Student: The target is 50S ribosomal protein L10 from Bacteroidales, possibly a single domain of it. Its site combines a helix, neighboring strands and two loops.

The target sequence is: MAEFKLDGRMKVKSLKENFKKNFGATLRVYKSVSCRGAMADDDSTLASLRAEGYKGGELVVGGNLRVGNFEKKIAELYGIGVQVANADNSKLADDKITLVAAGK

The starting nanobody is: QVQLQESGGGLVQPGGSLRLSCAASGFTISNYDMYWVRQAPEKGLEWVSTIIRSGGRIYYKDSVKGRFTVSRDNAKNTLYLQMNSLKPEDAAQYYCARDTDGNPEEYYRGQGTQVTVSS

Co-folded model of the target and the binder:
């Protein structure tokens, strides 16, 4: 039943820390949905990263959410890309498994 | 050995179509996020599209949305880029690429295939 809530005031650093604490997996945060190029700065807020035309807002992130659905929801809300990787950040988690499974 | 081989480039008139292929070996393409990128003369690499690993979500650069379509055939371990309504600005060497897991600035790519659009 692990979960946390994010919104536009959350810094990238806090998002990564909450993600690791709740699920054990590593979250990579990018400046665009391409998931290429520079990762987002840890001191940036999600609101500051939000692409033009996207509303942002709150999301409850539960451990039974599938990796691919979580990545999709972030892209839909903020217009940025994220990737869920395993605990030691050595490979991407399959997008069909749950967030809690990605951390094991 | 990870290898990617692009093919299907050529000369086409404005408004024409081409279908690029990217044959992969040494890894399973549905386990990785895969990319199409392109490079025009004297320009840097430009992102064109991403297809997400097993779930297959696709993102496009705005200027190609509605004209380009990415697909893949997992049985053939091959990625495709269907390019319709080609414009002179689409002329470039096209590459498919795979992430290196955790280093987004390094990725495997093939030799590329040249797309030329004559005015």

How do they meet?

Tutor: With each chain numbered sequentially, the binder's CDR2 faces the target's acidic E71 in the helix and D95 in one loop. CDR1 reaches target strand residue Q83 and, along with CDR3, the framework and part of CDR2, covers the target loop from V33 to M39. All structures and outcomes here are computed, not measured. Each trial is compared with the reference, the best design so far.

Student: What happens with R53V in CDR2?

Tutor: Binder R53 forms a salt bridge with target E71, rests against L92 and D95, and hydrogen-bonds to the A93 backbone. With valine, predicted affinity falls sharply. No reliable pose emerges, plausibly because a short, nonpolar side chain can replace neither the charge nor the hydrogen bond.

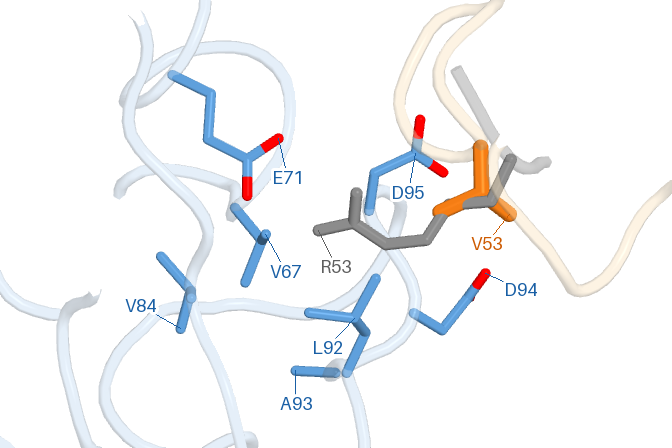
R53V is laid onto the reference pose near target E71, L92, A93 and D95, with the old side chain gray, the new one orange and target residues blue. Here and below, any dashes link polar atoms that lie close in one sampled model; the description keeps to bonds found in a majority of the models.

Student: In CDR3, Y107 lies against target R36. What about Y107L?

Tutor: It is favored by the calculation and becomes the reference. Leucine still touches R36, while binder W47 gains contact with R36 and binder P104 with target R28. The smaller side chain may let its neighbors settle closer.

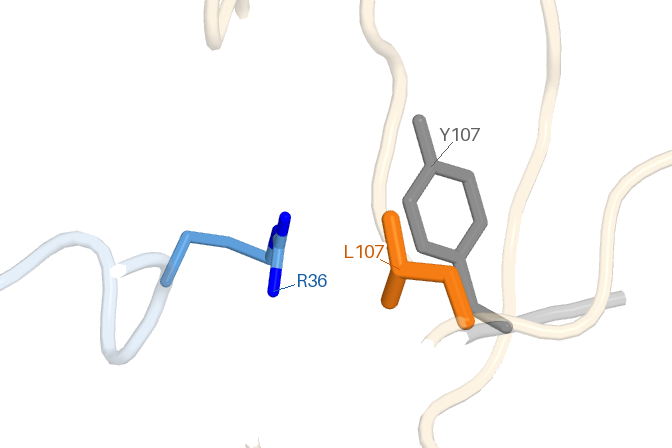
Y107L is shown beside target R36.

Student: How do R57M and G102L fare together?

Tutor: In CDR2, R57 pairs with target E71, hydrogen-bonds to the G68 backbone and touches K72. In CDR3, G102 only grazes target R28, N89 and S90. The pair is far inferior by the score, and the binder cannot be placed with confidence. Lost charge or added bulk could be responsible; this trial cannot separate them.

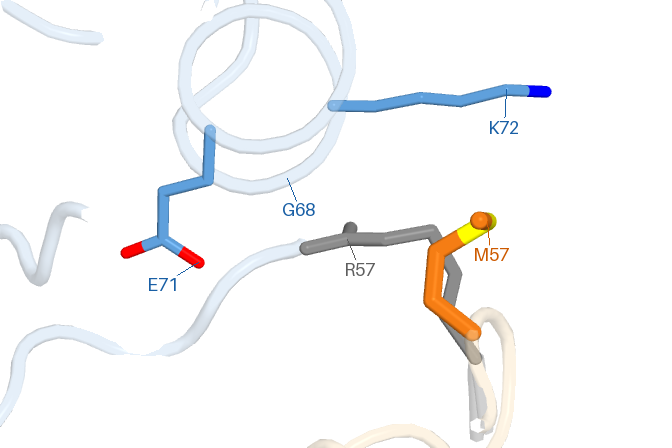
R57M is shown with target G68, E71 and K72.

Student: T50 in CDR2 hydrogen-bonds to the backbone of target S34. What does T50Q do?

Tutor: Predicted affinity falls steeply. Glutamine touches S34 without that bond, and binder W47 loses target R36, although binder D99 gains a hydrogen bond to target Q83. The longer side chain probably fits poorly against this loop.

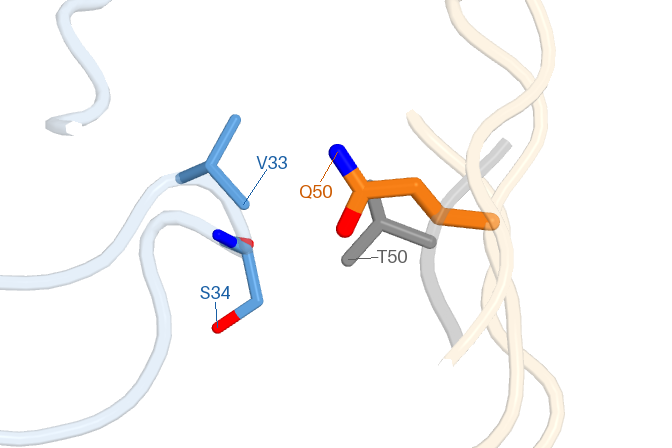
T50Q appears beside target V33 and S34.

Student: And Y35T in CDR1?

Tutor: In the reference, Y35 leans on target R36 and hydrogen-bonds to Q83. The edit is strongly disfavored by the calculation, leaving no dependable pose. Threonine keeps a hydroxyl but likely lacks the reach to link the target's loop and strand.

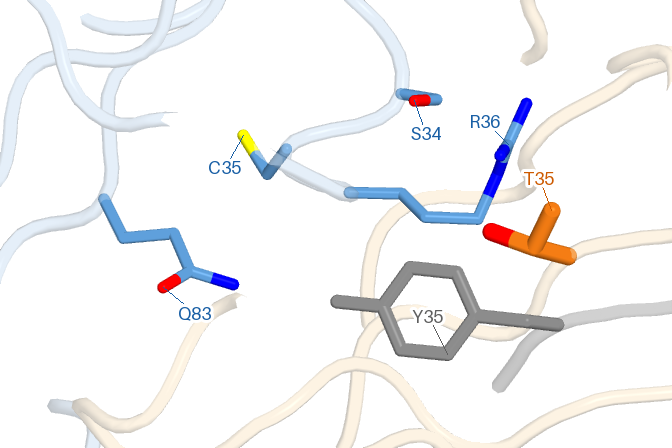
Y35T is shown among target S34, C35, R36 and Q83.

Student: What about R53Q, at the arginine that meets target E71, L92, A93 and D95?

Tutor: It is far inferior by the score, and its placement is uncertain. Glutamine can hydrogen-bond, but it is neutral and shorter than arginine, which suggests that polarity alone is insufficient in this acidic patch.

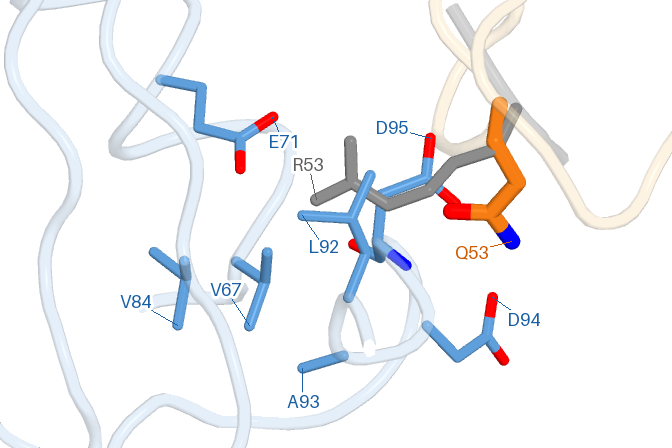
R53Q is laid onto the reference pose near target E71, L92, A93 and D95.

Student: Binder R57 contacts G68, E71 and K72 on the target helix. How does R57K compare?

Tutor: Predicted affinity falls a long way, with no trustworthy pose. Lysine keeps the positive charge, so this reference may depend on the reach or hydrogen-bonding geometry of arginine's broad tip.

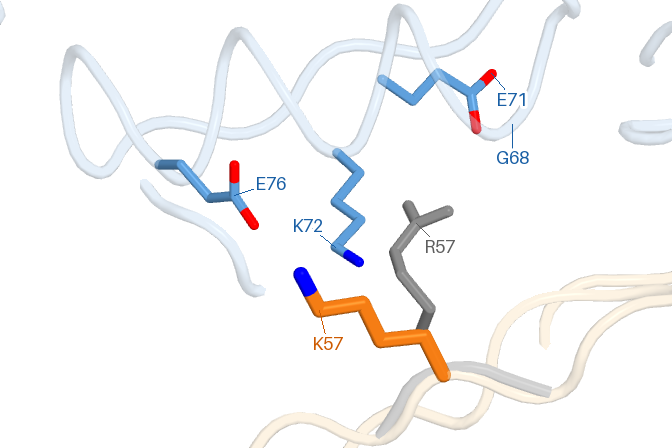
R57K is laid onto the reference pose beside target G68, E71, K72 and E76.

Student: D99 in CDR3 only brushes target R28, Q83 and L92. What comes of D99Q?

Tutor: It is superior by the score and joins Y107L in the reference. Q99 hydrogen-bonds to target Y30 and Q83, probably because its longer amide reaches the strands and can both donate and accept. Binder Y35, T50 and S54 gain packing against target C35, S34 and D95, respectively. Hydrogen bonds are also lost, from binder Y35 to target Q83, S54 to D94, and the G55 backbone to D95.

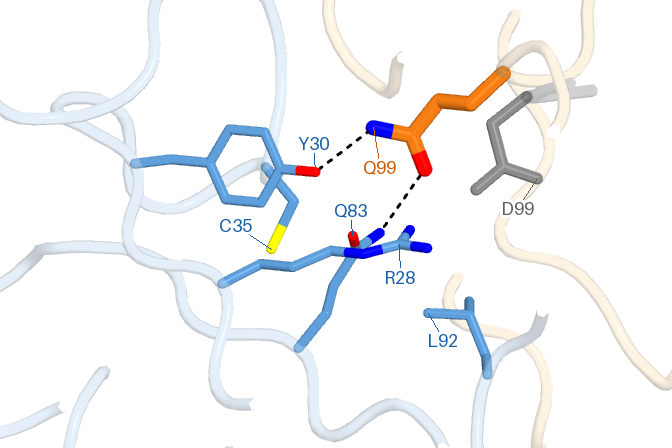
D99Q is shown with target R28, Y30, C35, Q83 and L92.

Student: Further along CDR3, P104 sits against target R28 and M39. What about P104Y?

Tutor: The calculation disfavors it. Tyrosine keeps both contacts and hydrogen-bonds to target R28 and the N89 backbone. Binder E105 also gains a bond to the target M39 backbone, while binder T50 loses its packing on target S34. These contacts do not readily explain the decline; perhaps proline's rigidity helps shape CDR3.

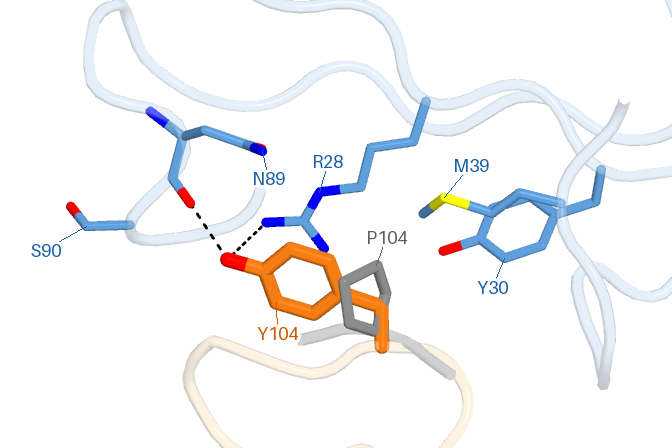
P104Y appears among target R28, Y30, M39, N89 and S90.

Student: What happens when I29F and I52K are combined?

Tutor: I29 in CDR1 has no steady target contact, and I52 in CDR2 just skims target E71 and D95. Predicted affinity rises, and both edits enter the reference. F29 still makes no steady contact, whereas K52 forms a salt bridge with E71. Binder Q99 gains a hydrogen bond to the target C35 backbone, and binder E105 gains packing on target G37 and a bond to the M39 backbone. The new charge pair is a plausible cause, but neither edit is tested alone.

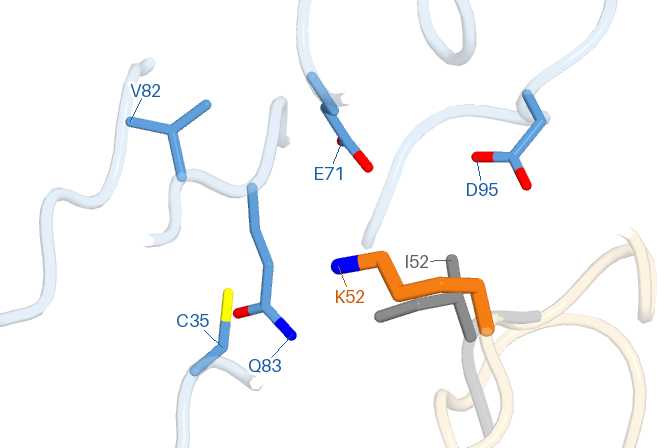
I52K is shown with target C35, E71, V82, Q83 and D95.

Student: Binder R53 now pairs with both target E71 and D95, while still contacting L92 and A93. What does R53M give?

Tutor: A large fall in predicted affinity. Methionine lies against target L92, D94 and D95 without the salt bridges or backbone bond. Binder S54 loses its hold on D95, although binder R57 gains a salt bridge there. Packing alone seems a poor substitute for arginine's polar contacts.

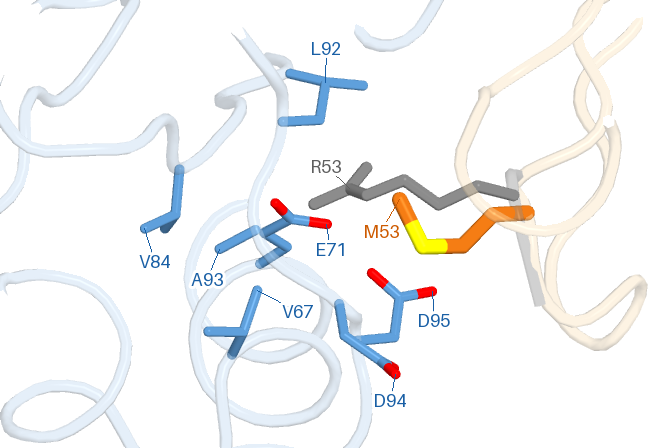
R53M is shown near target E71, L92, A93, D94 and D95.

Student: And D33Y together with E105V?

Tutor: D33 in CDR1 hydrogen-bonds to target Q83. E105 in CDR3 lies along target G37, A38 and M39, bonding to the M39 backbone. The combination is heavily disfavored by the calculation. Y33 touches target C35, Q83 and L92 and hydrogen-bonds to E71, V105 keeps only packing on M39, and binder S54 loses target D95. Either the bulky ring or the shortened CDR3 side chain could be at fault.

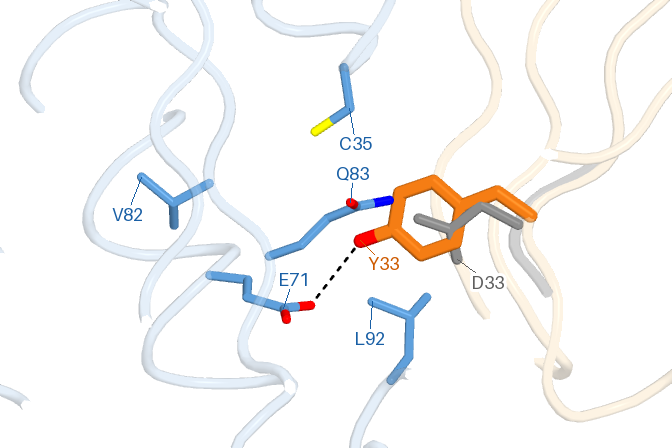
D33Y appears among target C35, E71, V82, Q83 and L92.

Student: What about R57M alone, where arginine still contacts target G68, E71 and K72?

Tutor: Predicted affinity is essentially unchanged, so the reference keeps R57. Methionine rests on E71 and K72 without the salt bridge or G68 bond. Binder K52 gains a bond to the target V82 backbone, while target D95 loses its salt bridge with binder R53 and packing with S54. K52 may now make the charge at 57 dispensable. Because the reference has changed, this does not prove that G102L caused the earlier pair's decline.

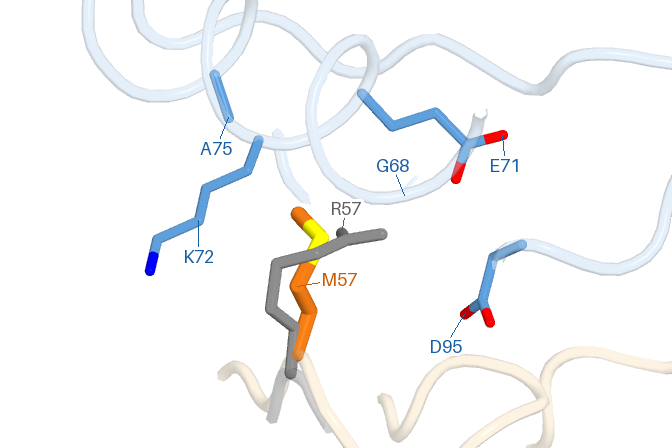
R57M is shown with target G68, E71, K72, A75 and D95.

Student: Y59 in CDR2 covers target V33 and S34. How does Y59G fare?

Tutor: By the score it is far inferior. Glycine makes no lasting contact, and binder D33 comes near the like-charged target E71, though binder K52 gains a bond to the target V82 backbone. Losing the ring probably removes support from the target loop.

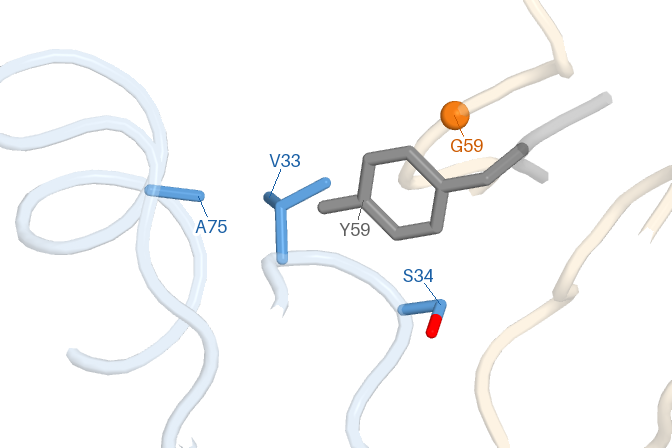
Y59G is shown near target V33, S34 and A75.

Student: And Y59R, replacing the same ring against target V33 and S34?

Tutor: Predicted affinity again falls sharply. Arginine touches V33 but not S34, and binder K52 again bonds to the target V82 backbone. A flexible, charged chain apparently cannot stand in for the flat aromatic surface.

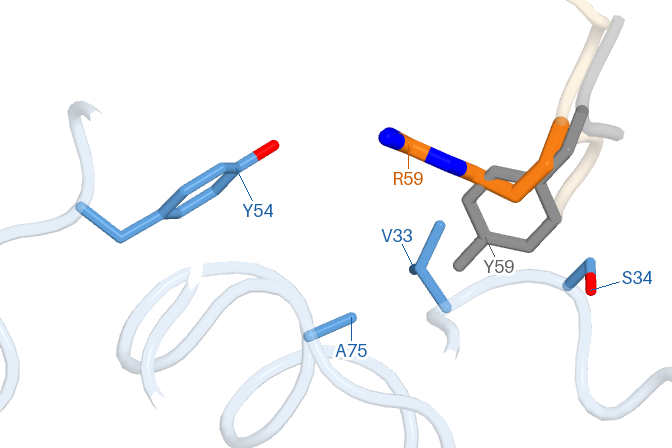
Y59R appears with the target's V33, S34, Y54 and A75.

Student: What do D33F and S54Y do together?

Tutor: Binder D33 hydrogen-bonds to target Q83, and S54 in CDR2 holds target D95 through both side chain and backbone. The calculation strongly disfavors the pair. F33 sits against target C35, Q83 and L92, binder Y54 bonds to target D94 instead of D95, and binder R57 loses its salt bridge with target E71. Large rings may disrupt this polar network, though their separate effects are unknown.

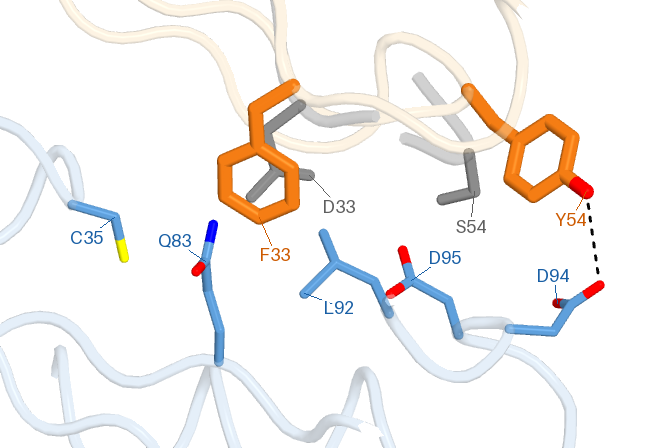
D33F and S54Y are shown with target C35, Q83, L92, D94 and D95.

Student: Binder E105 runs along target G37, A38 and M39. What about E105Y?

Tutor: It is far inferior by the score. Tyrosine keeps the same packing and the hydrogen bond to the M39 backbone, so the contacts do not explain the result.

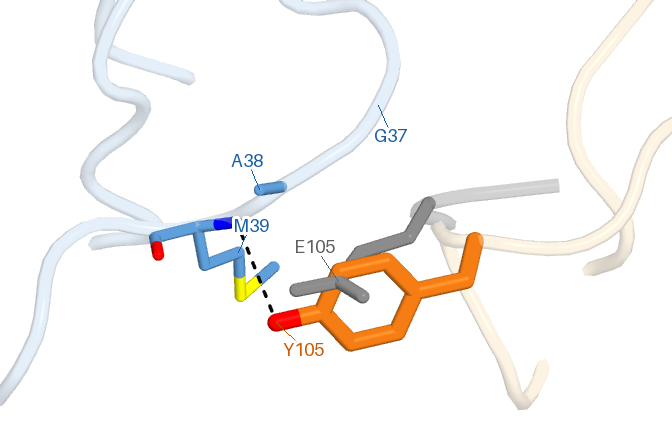
E105Y is shown beside target G37, A38 and M39.

Student: How does R53Q behave in this reference, where arginine pairs with target E71 and D95?

Tutor: Predicted affinity falls greatly. Glutamine keeps the bond to the target A93 backbone and touches D95, but forms no salt bridges. Binder S54 loses its backbone bond and packing with D95, while binder D33 and E105 gain contacts with target L92 and R36, respectively. Even with K52 alongside, position 53 seems to need its own positive charge.

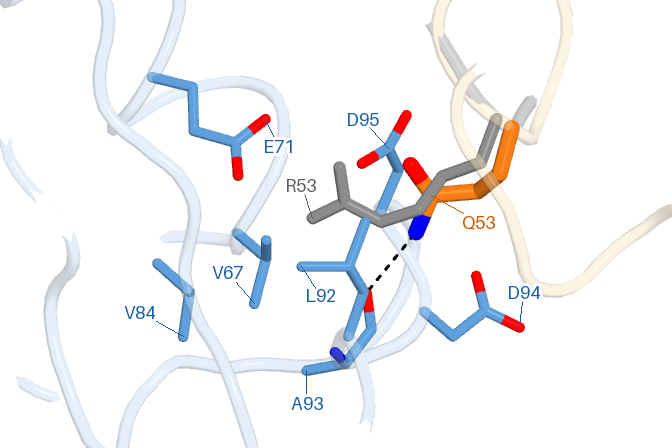
R53Q is shown near target E71, L92, A93 and D95.

Student: Which design is best overall?

Tutor: The one carrying I29F, I52K, D99Q and Y107L. It is far superior to the start by the score, and its interface is predicted with confidence.

Its sequence is: QVQLQESGGGLVQPGGSLRLSCAASGFTFSNYDMYWVRQAPEKGLEWVSTIKRSGGRIYYKDSVKGRFTVSRDNAKNTLYLQMNSLKPEDAAQYYCARQTDGNPEELYRGQGTQVTVSS

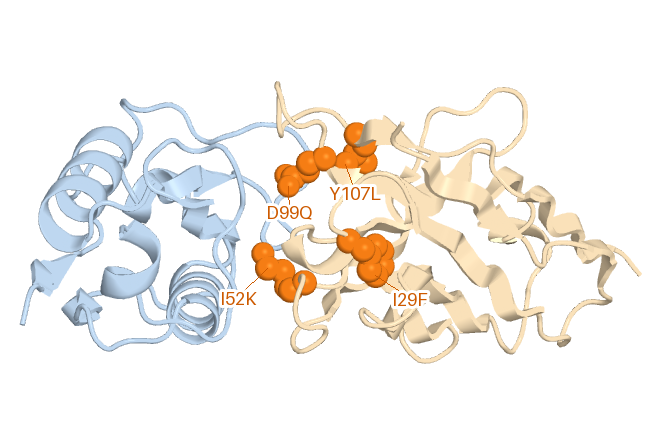
The whole final complex shows the target in pale blue and the binder in pale orange, with side chains that differ from the start as orange spheres.

Student: What does this target want from a binder?

Tutor: The predictions favor positive charge in CDR2 facing target E71 and D95, above all R53, accompanied by K52 and the small, hydrogen-bonding S54. Position 57 depends on context: lysine fares badly in an earlier reference, while methionine is tolerated in the final one.

At the target strands, they favor polar partners, with binder Q99 reaching Y30 and Q83, and binder D33 also bonding to Q83. Along the target loop from V33 to M39, the favored binder offers aromatic Y35, W47 and Y59, compact T50, and P104 and E105. Leucine is preferred to tyrosine at 107, although it is not among the final interface contacts.

The predictions argue against neutral replacements for R53, removing the rings at 35 or 59, and larger side chains at 50, 104 or 105. Rings at 33 and 54 are suspect too, but appear only in paired edits. Extra contacts alone do not guarantee higher predicted affinity.